Scientist: A phenylalanine on a short helix stands out at this site on the Bacteroidia GreA/GreB family elongation factor.

The target is: MKGNIKITELDYERLNSLISRAKTDSSIEFKNLDVLASEIKRATKVDSKKIEPEFVTMNSVVKVVTVGTNKPMTVKVVYPKDADFKKRHVSIFSPLGSALLGYKVGDTVSFEAPKGEIDIKIESIDYQPESSGDFSL

The starting 82-residue minibinder is: NIFMRIMNRYAFELLVILPDLEDDDLDEEEMEKIRKKMDNLFDDMLDEFVEDNDDDDDEDEQEFLQLKHDFYQLYLRKRRRQ

Backbone model:
Amino acid sequence: MKGNIKITELDYERLNSLISRAKTDSSIEFKNLDVLASEIKRATKVDSKKIEPEFVTMNSVVKVVTVGTNKPMTVKVVYPKDADFKKRHVSIFSPLGSALLGYKVGDTVSFEAPKGEIDIKIESIDYQPESSGDFSL
Amino acid sequence: NIFMRIMNRYAFELLVILPDLEDDDLDEEEMEKIRKKMDNLFDDMLDEFVEDNDDDDDEDEQEFLQLKHDFYQLYLRKRRRQ
Repeated sequence: MKGNIKITELDYERLNSLISRAKTDSSIEFKNLDVLASEIKRATKVDSKKIEPEFVTMNSVVKVVTVGTNKPMTVKVVYPKDADFKKRHVSIFSPLGSALLGYKVGDTVSFEAPKGEIDIKIESIDYQPESSGDFSL
Repeated sequence: NIFMRIMNRYAFELLVILPDLEDDDLDEEEMEKIRKKMDNLFDDMLDEFVEDNDDDDDEDEQEFLQLKHDFYQLYLRKRRRQ
């Protein structure tokens, strides 16, 4: 079981609604949805105005470093409709996106990729909507 | 759709290639390594696409081919600047 994650009440509500609707979407495996649903259910929920700026929230722009290669990349964790690889926007339903939500700067997270398990370290959060005053996202 | 499922599964590997294509001052050997990475990645994705989809789903196939085309166009544009 993953460690303790922290998410906003707003992100929790939106993700629950999204997961319920996604059960009719053939592009998403139910087991991946169940894992995400369980993780956000266990998460510490906080008001959007109170979440610390070092936590990954929906629509955060996050710099990560791959453990082993030390290769950096920057991604934005988004809802599926906003996914766009040319812009480095990754869906919350991807293994990478779901692994990041609710963790903080300094954490190392793991996810399964086709070539095996990948470990990434959260190096910085370049933009968090909540700490920038954007509560409408 | 099967295309979006495969996209989500390969998201990390697709994202790793984009910085390589934006890097300046790559020599011919480095450019060829990027091409081989793209070749291997899209071959692996195609194999999974065929394995997960046993019939002719033209929309998913067209989206995959468009994604592949877009990546190779970025590579070719990078090569022309060199």

Colleague: That is target Phe85, near a hydrophobic patch bordered by lysines and an arginine. Every structure and binding outcome here is computed from a modelled interface, not measured.

Scientist: Binder Pro19 grazes target Arg88. With Pro19 to Asp, is the predicted complex more or less stable?

Colleague: More stable. Asp19 lies lightly against target Lys71, Pro72 and Arg88. An acid probably suits those basic neighbours, and removing proline may steady the binder's first helix. This becomes the parent sequence, on which later mutants build.

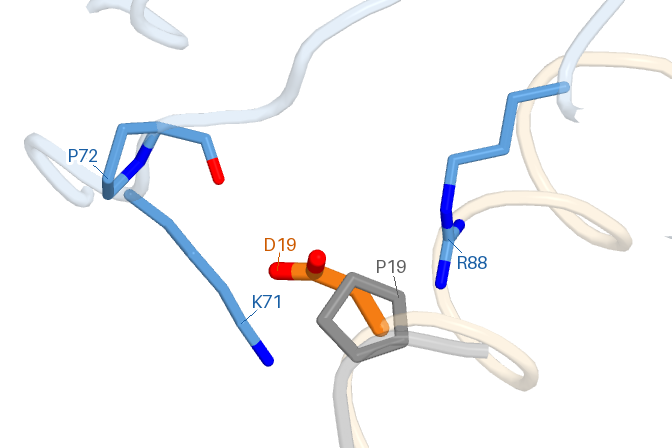
Pro19 to Asp, with the old side chain gray, the new one orange, and target Lys71, Pro72 and Arg88 blue. In every panel, a dashed line is a polar contact in that particular model; some don't hold up in repeat predictions, and the text doesn't count them.

Scientist: Binder Ile2 has no steady partner. True or false: Ile2 to Tyr weakens predicted binding.

Colleague: False; it barely shifts. The ring only brushes target Ser27, probably too peripheral to matter. We keep Ile2.

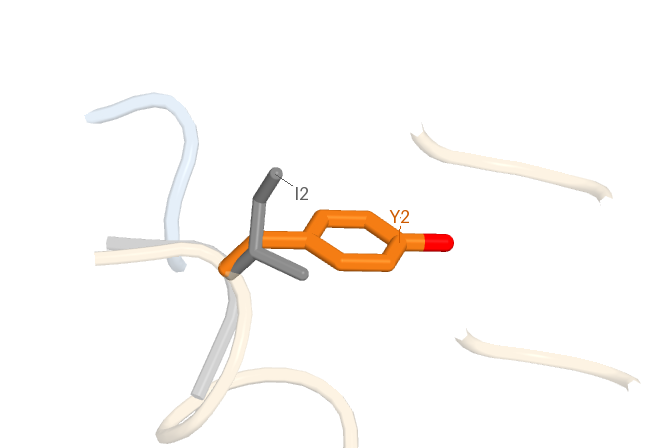
Ile2 to Tyr, with no target residue near enough to draw.

Scientist: Binder Arg5 rests on target Glu29, Glu13 skims target Ala113, Pro114 and Lys115, and Asp23 touches nothing. Could Arg5 to Tyr, Glu13 to His and Asp23 to Glu tighten the hold?

Colleague: Yes, a tighter hold is predicted. Tyr5 meets target Phe30, His13 settles against Lys115, and Glu23 stays free. The rings may add useful packing, though no substitution can be credited alone. All three join the parent sequence.

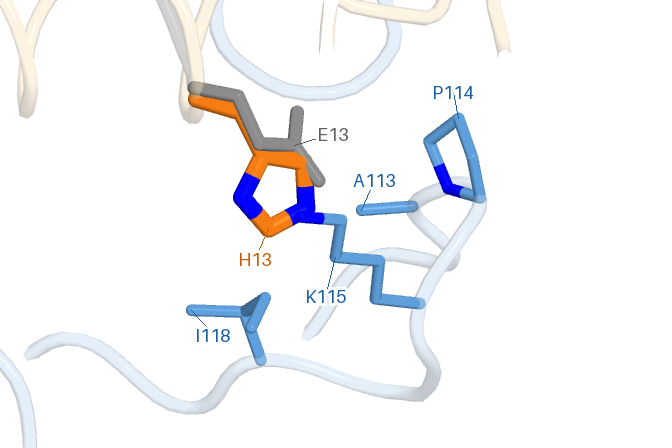
Glu13 to His beside target Ala113, Pro114, Lys115 and Ile118.

Scientist: Binder Tyr10 leans on target Pro114, Phe12 nestles among target Met73, Leu96, Phe111 and Ile118, and Glu22 pairs with target Arg88. With Tyr10 to Trp, Phe12 to Thr and Glu22 to Asp, does the mutant bind more tightly than the parent sequence?

Colleague: No, far less tightly in the prediction, so it is dropped. Trp10 adds target Lys115 and Asp22 keeps the salt bridge, but Thr12 loses Met73 and Leu96. An underfilled hydrophobic patch is the likeliest cause.

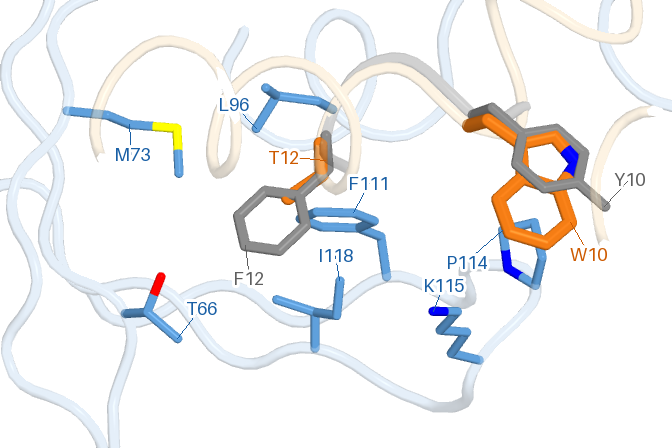
Phe12 to Thr and Tyr10 to Trp, with target Met73, Leu96, Phe111, Pro114, Lys115 and Ile118.

Scientist: In the parent sequence, Tyr10 contacts target Pro114 and Asp19 now forms a salt bridge with target Arg88. What's the verdict on Tyr10 to Glu with Asp19 to Glu?

Colleague: Unfavorable: much weaker predicted binding, so neither stays. The mutant cannot be placed reliably, leaving no contacts to interpret. Losing a ring against proline might cost more than lengthening an acid, but that is conjecture.

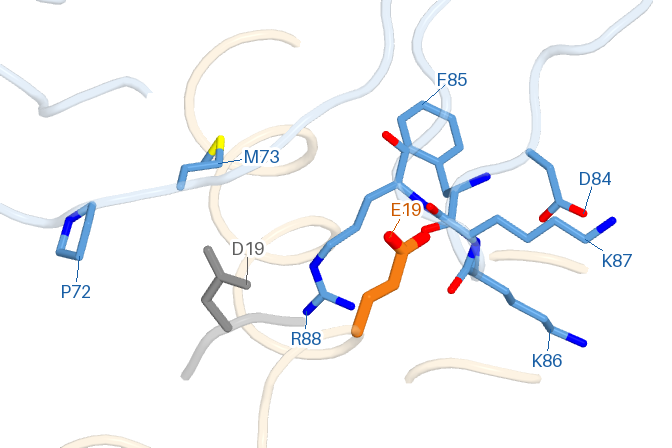
Asp19 to Glu, laid onto the earlier design's pose near target Met73, Phe85 and Arg88.

Scientist: Binder Asn8 sits against target Phe93 and Ser94. Would Asn8 to Ile make the complex more or less stable?

Colleague: Less stable, as modelled, so Asn8 remains. Isoleucine keeps both partners and adds target Phe30, while binder Leu15 leaves Phe85. The contacts don't clearly explain the decline; perhaps a small polar amide fits better beside the serine.

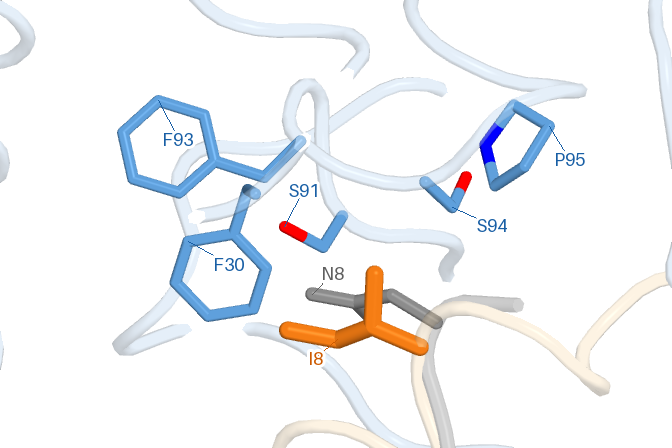
Asn8 to Ile among target Phe30, Phe93 and Ser94.

Scientist: Binder Ile2 now touches target Ile28, Ala11 faces target Phe85, and Glu22 bridges to target Arg88. True or false: Ile2 to Arg, Ala11 to Ile and Glu22 to Leu together weaken binding.

Colleague: False; the prediction hardly moves, and the parent sequence stands. Ile11 reaches target Phe85, Val90 and Leu96, while Arg2 and Leu22 merely brush Glu29 and Arg88. Extra packing may offset the lost salt bridge.

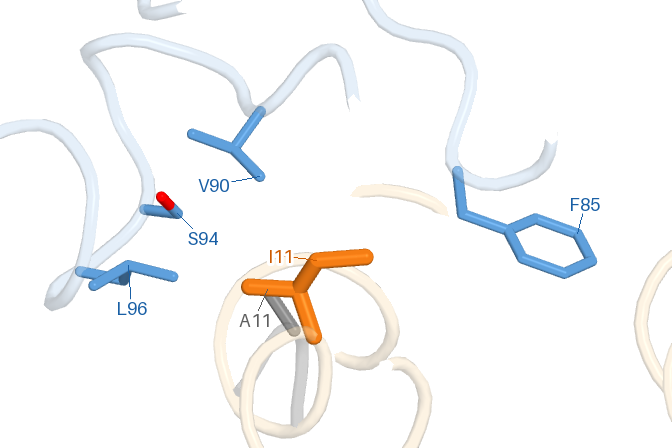
Ala11 to Ile with target Phe85, Val90 and Leu96.

Scientist: Binder Phe12 occupies the hydrophobic patch, Asp20 pairs with target Lys71, and Leu41 grazes target Lys115. Could Phe12 to His, Asp20 to Lys and Leu41 to Arg give a tighter hold?

Colleague: No, a looser one is expected, and none is kept. His12 hydrogen-bonds to target Thr66 but loses Leu96. Lys20 and Arg41 each put positive charge beside a target lysine. Repulsion and a more polar ring could both contribute.

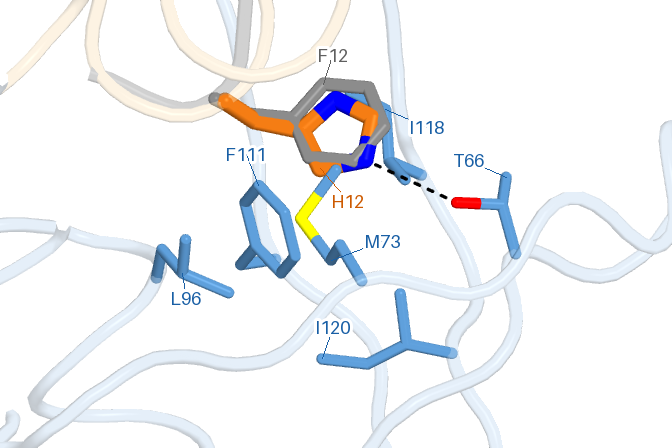
Phe12 to His among target Thr66, Met73, Leu96, Phe111 and Ile118.

Scientist: Binder Val16 skims target Met73, while Glu22 and Asp70 form salt bridges with target Arg88 and Lys86. With Val16 to Thr, Glu22 to Tyr and Asp70 to Asn, is binding tighter than in the parent sequence?

Colleague: No, about as tight by prediction, so we retain the parent sequence. Thr16 brushes target Lys71 and Met73, and binder Leu18 meets Arg88. Both salt bridges vanish, suggesting they contribute little, perhaps because water competes for surface charges.

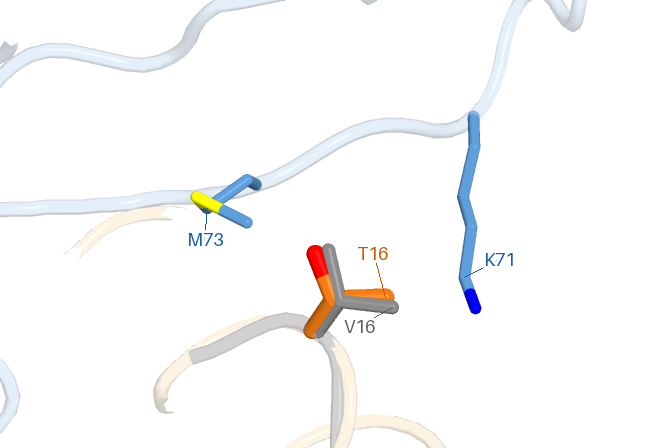
Val16 to Thr near target Lys71 and Met73.

Scientist: Binder Ala11 touches target Phe85, Phe12 sits in its patch, and Glu22 pairs with target Arg88. What's the verdict on Ala11 to Met, Phe12 to Leu and Glu22 to Arg?

Colleague: Unfavorable: far weaker computed binding, and the mutant is discarded. Met11 adds target Val90, but Leu12 loses Leu96 and Arg22 faces the like-charged Arg88. The smaller side chain at binder position 12 and the repulsion are both suspects.

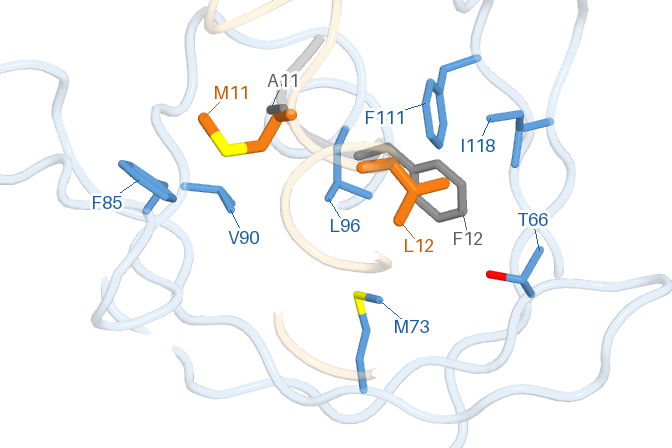
Phe12 to Leu and Ala11 to Met, with target Met73, Phe85, Val90, Leu96, Phe111 and Ile118.

Scientist: Binder Ala11 still meets target Phe85, and Gln73, in the binder's third helix, has no partner. With Ala11 to Ile and Gln73 to Asp, is the complex more or less stable?

Colleague: More stable in the model, and both enter the parent sequence. Ile11 presses on target Phe85 as binder Leu14 and Leu15 lose it; Asp73 touches nothing. Isoleucine may cover the ring better than alanine, though the added negative charge could also help near this basic site.

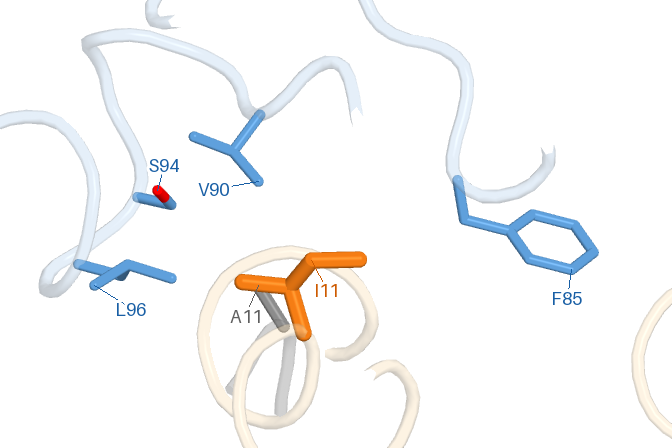
Ala11 to Ile beside target Phe85, Val90 and Leu96.

Scientist: Binder Val16 grazes target Lys71 and Met73, Asp25 is free, and Asp44 grazes target Lys115. True or false: Val16 to Glu, Asp25 to Ser and Asp44 to Lys weaken binding.

Colleague: False; predicted binding is much the same, and none carries forward. Glu16 only skims target Met73, Lys44 skims Pro114, and Ser25 stays free. These positions probably lie too far out to matter much.

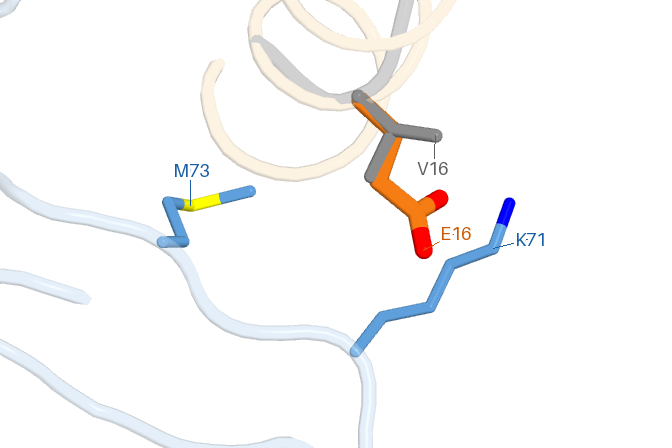
Val16 to Glu near target Lys71 and Met73.

Scientist: Binder Arg9 lies against target Pro114. Could Arg9 to Glu tighten the hold?

Colleague: No, the modelled hold stays similar, so Arg9 remains. Glu9 makes glancing contact with target Lys31, Pro95, Ala113 and Pro114. Tolerating a charge reversal suggests that this position needs no particular charge.

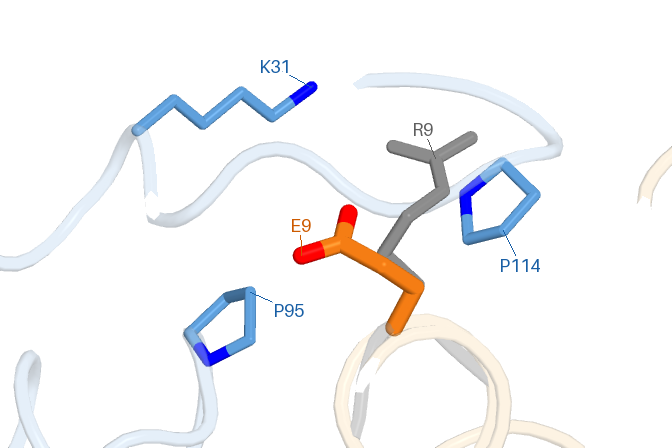
Arg9 to Glu with target Lys31, Pro95 and Pro114.

Scientist: Binder Asn1 is free, Tyr5 now rests on target Glu29, and Asp44 brushes target Lys115. Do Asn1 to Gln, Tyr5 to Phe and Asp44 to Ser give tighter binding than the parent sequence?

Colleague: No, equally tight as computed, and they are left out. Phe5 shifts to target Ile28, while Gln1 and Ser44 lack steady partners. The tyrosine's hydroxyl appears dispensable.

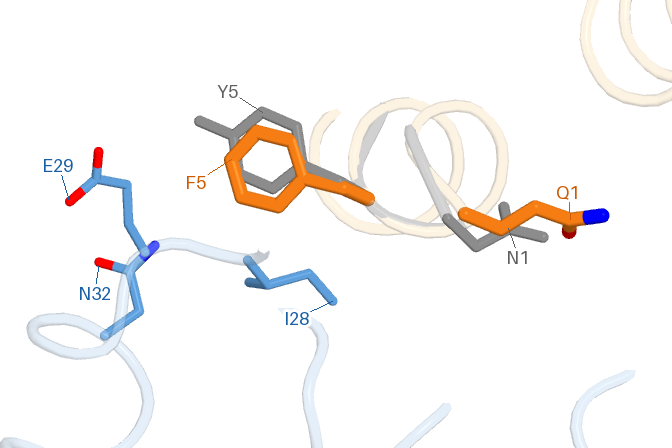
Tyr5 to Phe and Asn1 to Gln near target Ile28, Glu29 and Asn32.

Scientist: Binder Asn1 has no lasting contact. What's the verdict on Asn1 to Ser alone?

Colleague: Indifferent: no real predicted change, so Asn1 stays. Serine just reaches target Glu29, probably too lightly to anchor a chain end.

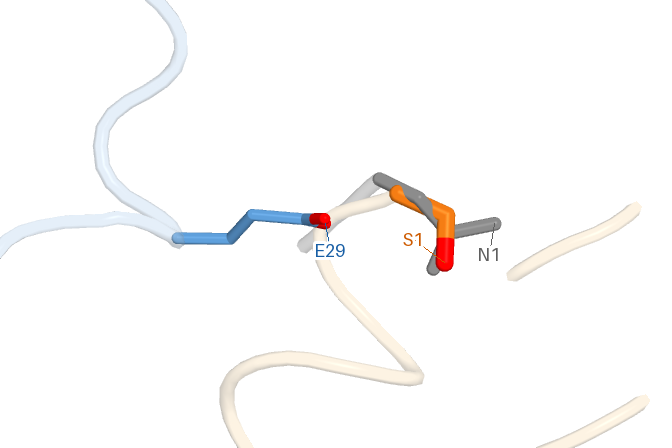
Asn1 to Ser near target Glu29.

Scientist: Binder Met4 touches nothing steadily, and Leu15 contacts target Met73 and Arg88. Would Met4 to Thr with Leu15 to Phe make the complex more or less stable?

Colleague: About equally stable, the model says, and neither is adopted. Thr4 stays free, while Phe15 adds target Val75, Phe85 and Val90. However, binder Phe12 loses Leu96, and Leu18 and Glu22 lose Arg88, so the larger ring may simply trade contacts.

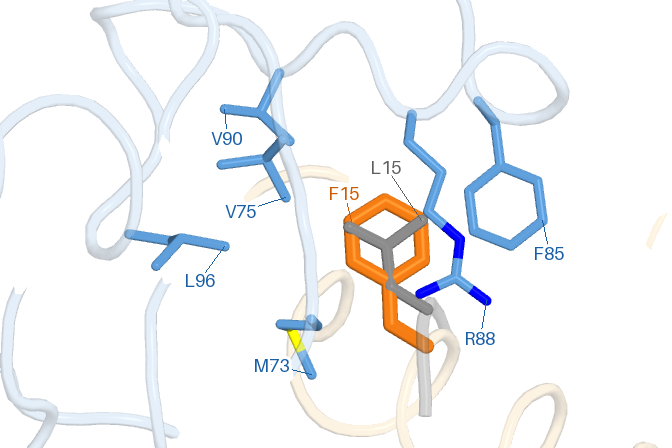
Leu15 to Phe among target Met73, Val75, Phe85, Arg88 and Val90.

Scientist: Which design comes out best overall?

Colleague: The one carrying Arg5 to Tyr, Ala11 to Ile, Glu13 to His, Pro19 to Asp, Asp23 to Glu and Gln73 to Asp. It is predicted to bind far better than the start.

Its sequence is: NIFMYIMNRYIFHLLVILDDLEEDDLDEEEMEKIRKKMDNLFDDMLDEFVEDNDDDDDEDEQEFLQLKHDFYDLYLRKRRRQ

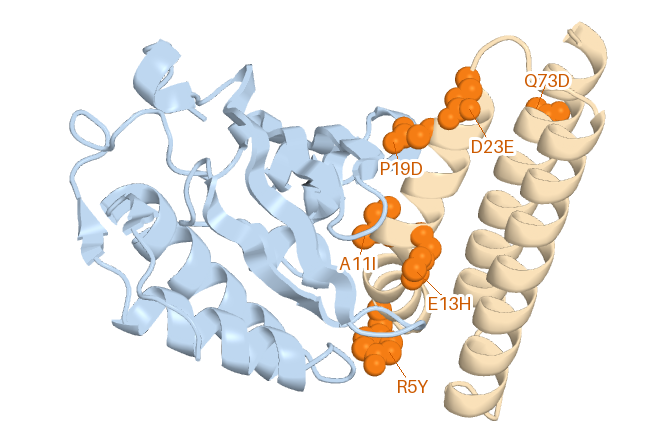
The whole final complex, with the target pale blue, the binder pale orange and the changed side chains as orange spheres.

Scientist: What does this target want from a binder?

Colleague: The predictions favor a first helix that presents Phe12 to target Met73, Leu96, Phe111 and Ile118. Every mutant replacing it fares worse, though always with other substitutions present. Hydrophobic binder residues, including Met7, Ile11 and Leu18, surround target Phe85, while the rings of Tyr10 and His13 meet the target's Ala113 to Lys115 loop. The predictions also favor Asn8 over isoleucine beside target Ser94, and acids at binder positions 19 and 20 facing target Arg88 and Lys71.

They argue against proline at binder position 19, a smaller or polar side chain at 12, and new positive charges facing the target's basic rim.